# A minibinder against a Tox-PAAR-like domain

An aspartate at the entrance to a short hydrophobic strand marked the site on the target, a Tox-PAAR-like domain-containing protein from Candidatus Paracaedibacteraceae. The rest of the site was made of loops.

Target sequence: MAQLLVNNAIMMCSFGSAPCNLVVLDPTVQGGNNPMANIMDYVFPTNISGFKMCTSPGNPSVAAKFGAPSPCSPVISAPWAPGIPDVLVRNMPAVDNTCMLNCGFGGVINVNFAGQVNDMAT

Starting binder, 79 residues: DPDKYLYPDENTDTIYISEGNKVLAAVNVKGKEAEVELDEKTGTVTITVTKKDGRVIVLPLQGKYEIKDRSPRIRYRRQ

In silico complex, binder last:
Amino acid sequence: MAQLLVNNAIMMCSFGSAPCNLVVLDPTVQGGNNPMANIMDYVFPTNISGFKMCTSPGNPSVAAKFGAPSPCSPVISAPWAPGIPDVLVRNMPAVDNTCMLNCGFGGVINVNFAGQVNDMAT
Amino acid sequence: DPDKYLYPDENTDTIYISEGNKVLAAVNVKGKEAEVELDEKTGTVTITVTKKDGRVIVLPLQGKYEIKDRSPRIRYRRQ
């Protein structure tokens, strides 16, 4: 069941201590009173502010503390994948709740809530 | 009062979402079942696309929309 992401979608990193809300500032296309995302809405800190604390062994600050948590400062260098090519928002593929981002420190960012309640698919 | 439009184009098998002459979003419906539901009170439009493999994409567009040049390939519903 795929739901298209909007502003205030809730994400979680596999090594994060808290969820993060997706920020989509461009209101050109809105679903459920929130701006709709596309795959290019992946930029730290503009779209993604971080997941509070990080426990990834691939994070040098965590490794230096023998696994103790360090503040999340994600390294996200590629867009949301795979995207929804059948739906273009601001001329780029839309993002659904099954799409993922990868952090350079080894975390996987998944979507917990797309930000829309009335767009449930089968 | 609507200044946003749904414009189904049978030549491209695409529903365009536009404001004036500017295309804001596009939904490819080629080889898919498409349904457009209009809430006439609010002008809100929901586009539902069912792929051949049974996967469904739902696009609940907020705003006041008018549907232009309705296509016989698309099922239209009102609320």

All structures and outcomes here were computed, and none was checked by experiment.

At the start, Leu24, Ala26 and Asn28 in binder strand 3 made backbone hydrogen bonds with target Arg90, Leu88 and Asp86. Strand 6 laid Ile57 against target Val87, and Leu59 against target Leu4 and Met36. Each variant made one change to the baseline, the best binder up to that point.

1. Val58→Ala trimmed a strand 6 residue that grazed target Leu4. Binding was predicted to be about unchanged, and the baseline stayed. Ala58 and binder Val56 met target Met1, perhaps offsetting packing lost at target Val87 and Gln30.

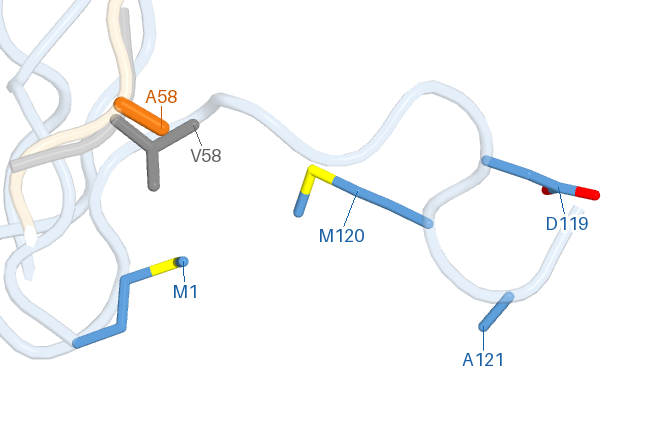
Val58→Ala, with the old side chain gray, the new one orange, and target Met1, Asp119, Met120 and Ala121 blue. Each close-up shows one of several predicted models, with close polar atoms joined by dashes; only those that persist from model to model count as bonds in the text.

2. Val56→Phe enlarged a strand 6 residue in faint contact with target Ala2. The calculation placed it about level with the baseline, and it was not kept. The ring rested on target Ala121 and Thr122, but a salt bridge to target Asp86 and packing on Gln30 disappeared, possibly cancelling the gain.

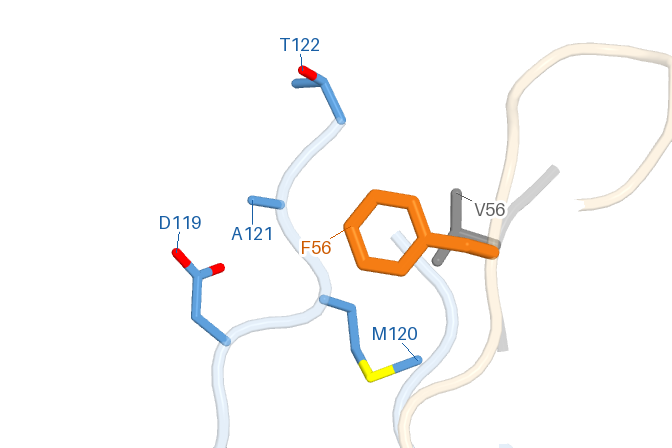
Val56→Phe beside target Asp119, Met120, Ala121 and Thr122.

3. Leu59→Lys put a charge where strand 6 lay against target Leu4 and Met36. This was predicted to be a far weaker binder. No reliable pose emerged, though burying a charge among hydrophobic residues was a plausible cause.

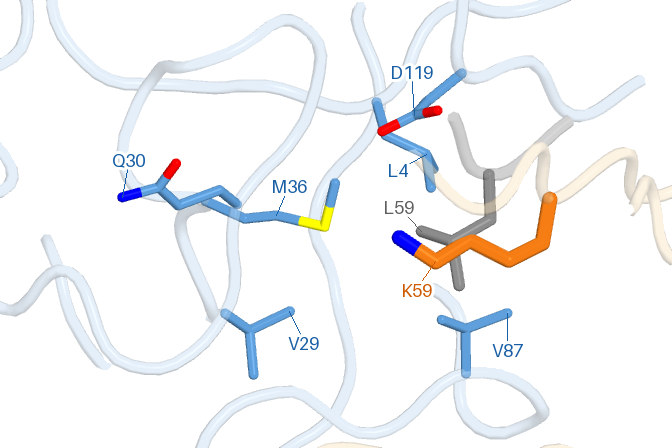
Leu59→Lys among target residues including Leu4, Met36 and Val87.

4. Lys51→Asn, in strand 5, replaced a salt-bridge partner of target Asp86. The variant was expected to stick about as well as the baseline, which stayed. Asparagine hardly reached the aspartate, suggesting that this bridge contributed little.

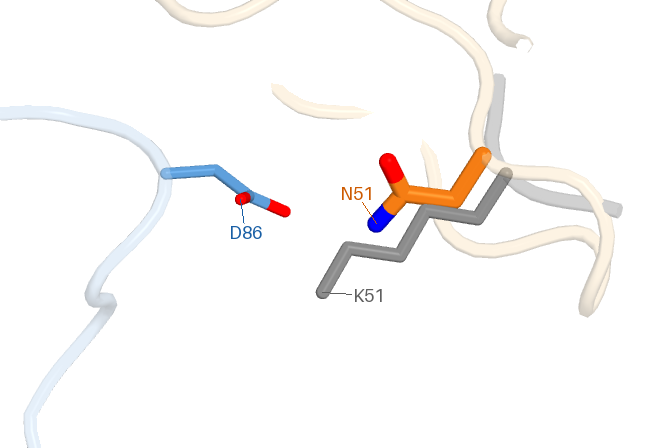
Lys51→Asn beside target Asp86.

5. Val58→Gly removed the side chain that skimmed target Leu4. The variant performed worse than the baseline in the prediction, and its pose was uncertain. Since alanine had been tolerated, glycine's flexibility may have loosened strand 6.

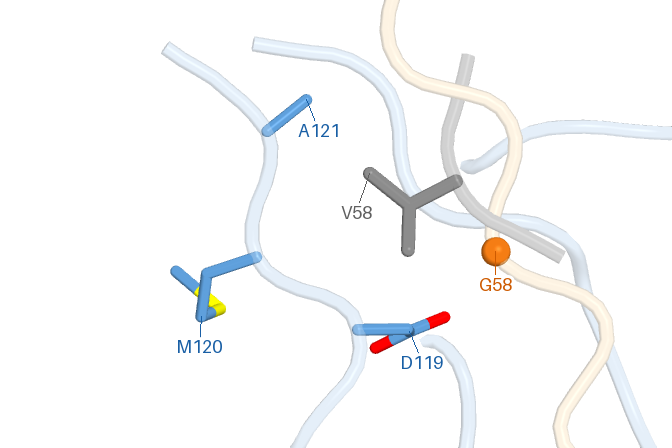
Val58→Gly, overlaid on the earlier pose, with target Asp119, Met120 and Ala121.

6. Ala25→Leu extended a strand 3 residue that only brushed target Val29, Leu88 and Val89. The change was predicted to strengthen binding and entered the baseline. Leucine packed against target Val89, probably filling spare hydrophobic space. Elsewhere, packing appeared at target Val29, Leu88 and Asn118, while binder Val27 lost target Val87 and binder Leu59 lost target Met36.

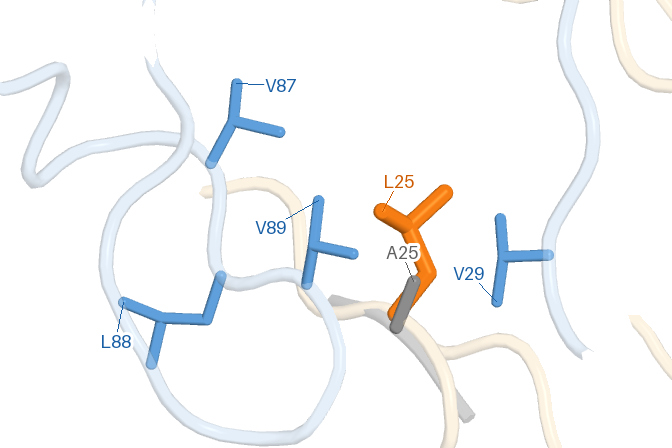
Ala25→Leu with target Val29, Val87, Leu88 and Val89.

7. Leu25→Tyr exchanged the new contact with target Val89 for an aromatic side chain. Modelling placed it far below the baseline and gave no dependable pose. A space that suited leucine better than alanine was probably too tight or too nonpolar for tyrosine.

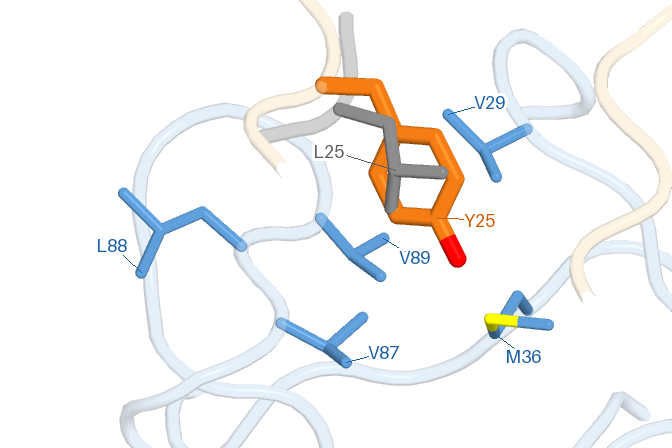
Leu25→Tyr near target Val29, Met36 and Val87 to Val89.

8. Tyr5→Ile altered a strand 1 residue with no lasting target contact. The variant was a stronger predicted binder and became the baseline. Isoleucine made no steady contact either, so the interface did not explain the gain.

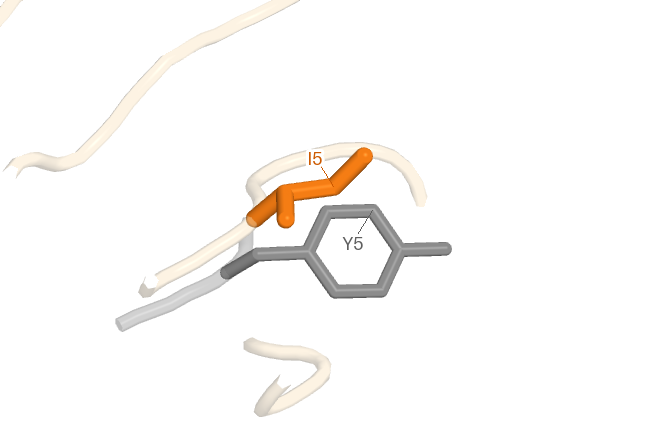
Tyr5→Ile, with no target residue near enough to draw.

9. Leu61→Phe placed a ring where strand 6 lightly met target Val29, Gln30, Met36 and Asp119. This binder was expected to stick far worse than the baseline. The ring only grazed target Val29 and Gln30, and neighbouring binder Gln62 lost its backbone bond to target Gln30 and its packing on Gly32 and Asn33. The bulk may have pushed the two loops apart.

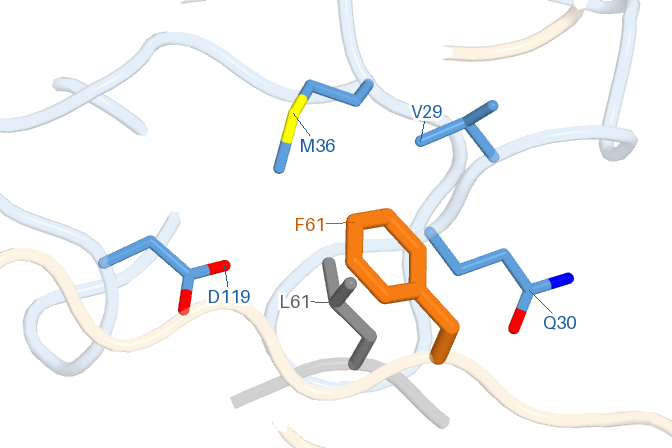
Leu61→Phe with target Val29, Gln30, Met36 and Asp119.

10. Ile57→Val shortened a strand 6 side chain seated on target Val87 and Ala121. Its predicted performance was worse than the baseline's. Valine merely brushed target Met120, apparently too short to reach the former partners.

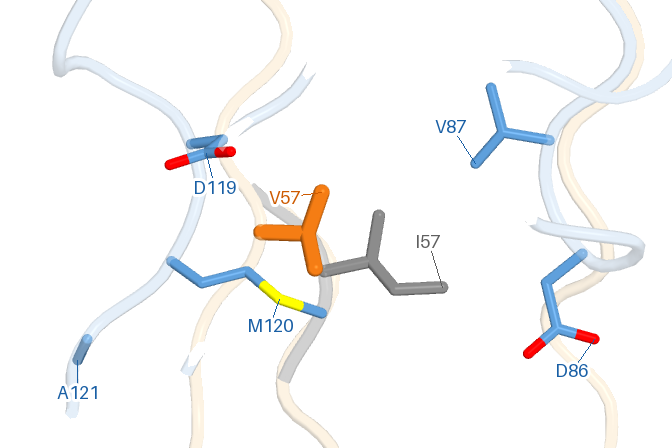
Ile57→Val near target residues including Val87, Met120 and Ala121.

11. Leu24→Phe changed a strand 3 residue that lay on target Thr28 and Val29 and bonded to the Arg90 backbone. Binding was predicted to weaken greatly. All those contacts persisted, leaving the drop unexplained.

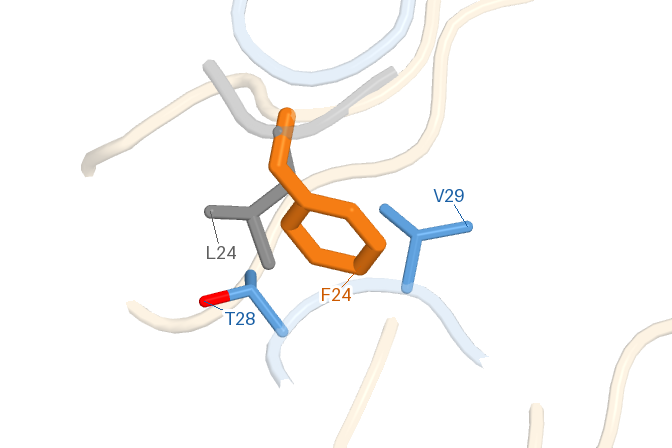
Leu24→Phe beside target Thr28 and Val29.

12. Ile57→Met offered target Val87 and Ala121 an unbranched side chain in place of their branched partner. The calculation put it below the baseline. Methionine held Val87 but lost Ala121, although binder Pro60 gained a backbone bond to target Gly32. Together with the valine result, this suggested that both length and shape mattered.

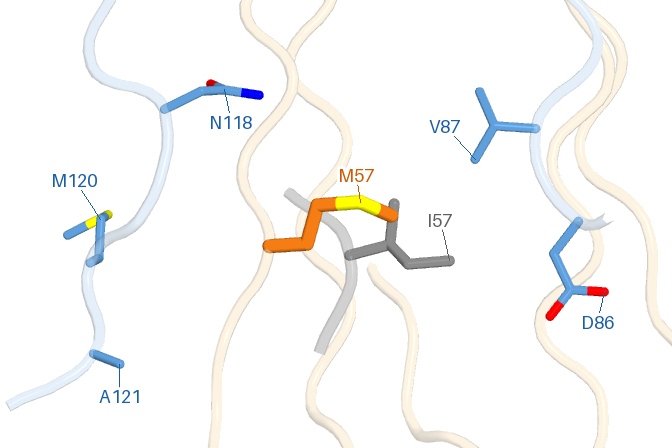
Ile57→Met near target residues including Asp86, Val87 and Ala121.

13. Pro60→Lys replaced a strand 6 proline resting on target Asn118 and Asp119. The variant was a far stronger predicted binder and became the baseline. Lysine kept the packing on Asn118, and its backbone hydrogen-bonded to Asp119. Proline lacks an amide hydrogen and fits strands poorly, so the gain may have owed more to the backbone than to the charge.

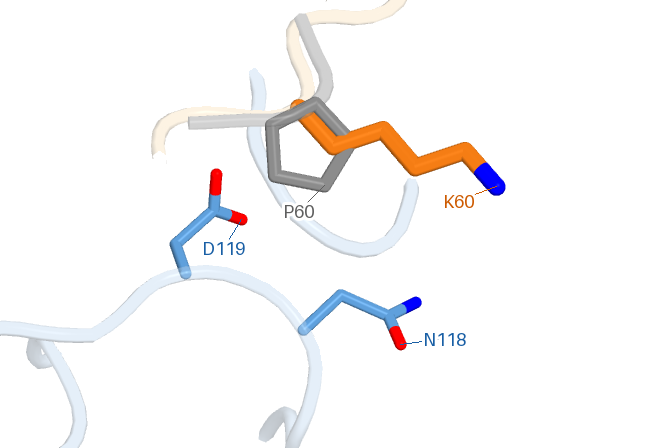
Pro60→Lys beside target Asn118 and Asp119.

14. Val56→Thr introduced a hydroxyl at a residue whose backbone now bonded to target Thr122. It was expected to stick about as well as the baseline and was not kept. The bonds survived, presumably because they did not depend on the side chain, though binder Val58 lost its packing on target Met120.

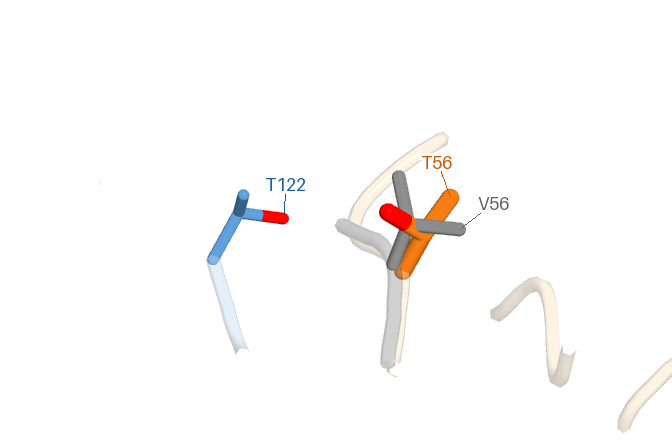
Val56→Thr beside target Thr122.

15. Lys22→Arg changed a strand 3 residue that scarcely reached target Asp26. The variant performed better in the prediction and became the baseline. Arginine formed a salt bridge with Asp26, probably helped by its longer reach and forked charged group. Binder Lys4 also settled against target Thr28.

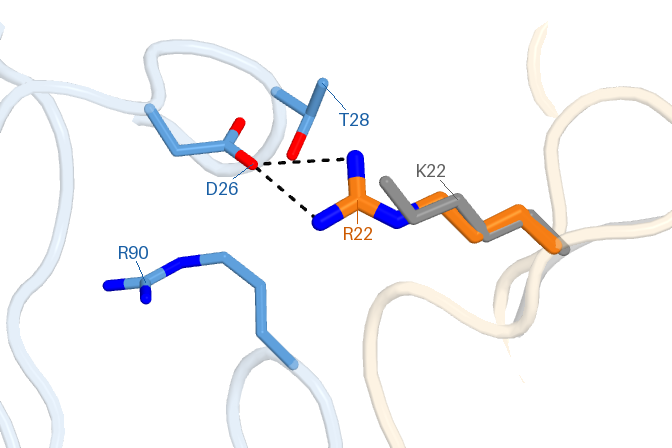
Lys22→Arg with target Asp26, Thr28 and Arg90.

16. Arg22→Leu swapped the partner of target Asp26 for a hydrophobic residue. Predicted binding weakened sharply. Leucine found no stable contact, and binder Lys4 left target Thr28. This position appeared to need a long, positive side chain.

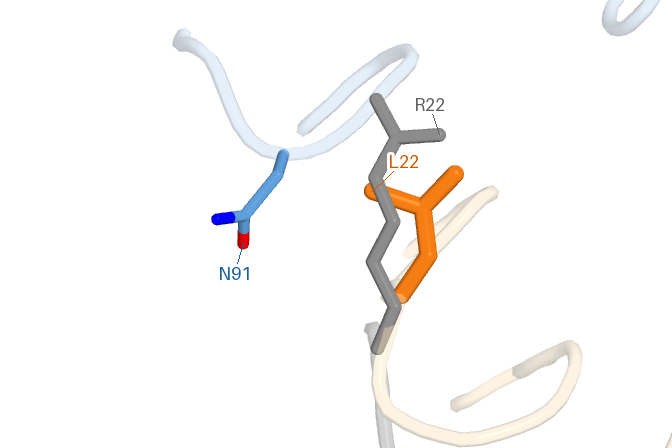
Arg22→Leu near target Asn91, with the earlier binder overlaid on the variant's pose.

17. Leu24→Lys put a charge on the residue touching target Thr28 and bonded to the Arg90 backbone. Modelling placed it far below the baseline. The binder shifted, with lysine against target Val29 and Gln30 and bridged to Asp119. The new bridge apparently could not repay the contacts lost at target Asp26, Thr28, Val89 and Arg90.

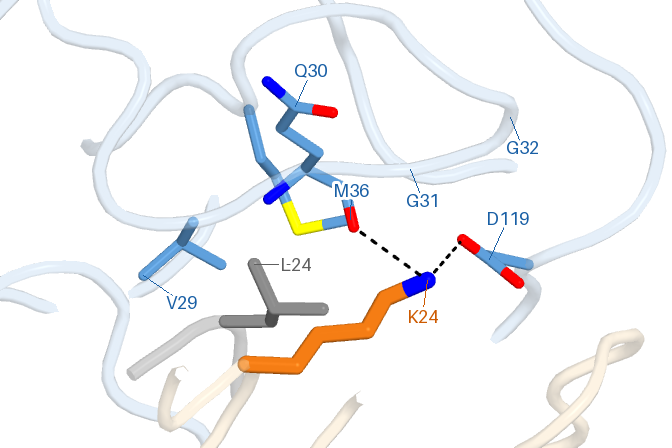
Leu24→Lys near target Val29, Gln30 and Asp119, with the earlier binder overlaid on the variant's pose.

18. Leu61→Met set a more flexible chain where leucine skimmed target Val29, Gln30, Met36 and Asp119. Its predicted performance was far worse than the baseline's. Methionine packed against target Val29 while binder Lys4 lost target Thr28, modest differences that did not account for so large a drop.

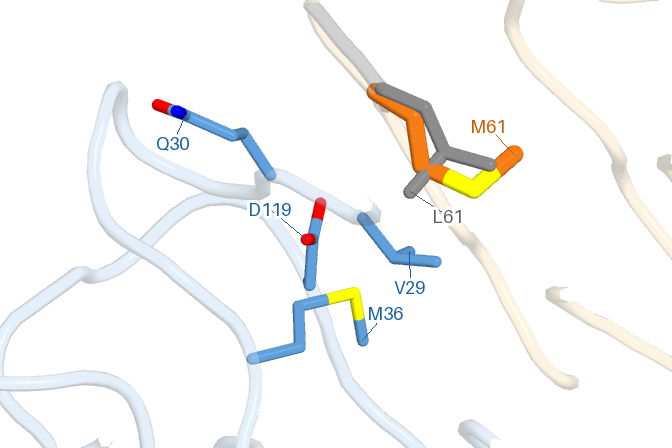
Leu61→Met with target Val29, Gln30, Met36 and Asp119.

The best design was variant 15, carrying Tyr5→Ile/Lys22→Arg/Ala25→Leu/Pro60→Lys. It was predicted to bind far better than the start, with a confidently modelled interface.

Final sequence: DPDKILYPDENTDTIYISEGNRVLLAVNVKGKEAEVELDEKTGTVTITVTKKDGRVIVLKLQGKYEIKDRSPRIRYRRQ

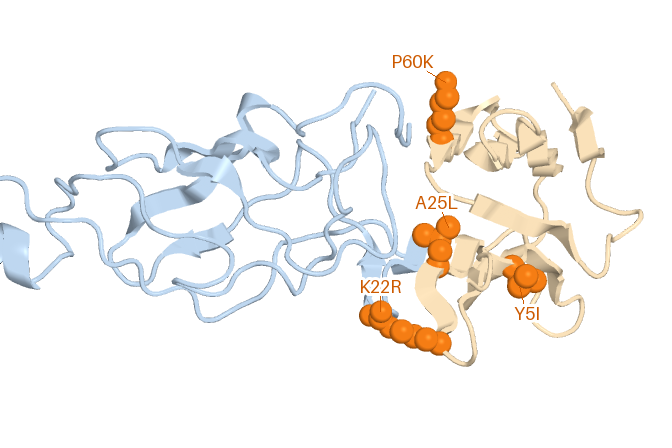
The final complex, with the target pale blue, the binder pale orange and the side chains that differ from the start as orange spheres.

Overall, the predictions favored two binder strands anchored by backbone hydrogen bonds: strand 3 along target Asp86 to Arg90, and strand 6 along target Asp119 to Thr122, followed by binder Gln62 on the target's Gln30 to Asn33 loop. They preferred branched aliphatic side chains, with leucine at binder positions 24, 25, 59 and 61 and isoleucine at 57, around target Thr28, Val29, Val87, Val89 and Ala121. They also favored arginine at 22 to reach target Asp26, lysine over proline at 60 and, for unclear reasons, isoleucine at 5.

Binder positions 51 and 56 tolerated the changes tried, and 58 accepted alanine. The predictions disfavored aromatic rings at 24, 25 and 61, lysine at 24 and 59, methionine at 57 and 61, valine at 57, glycine at 58 and leucine at 22.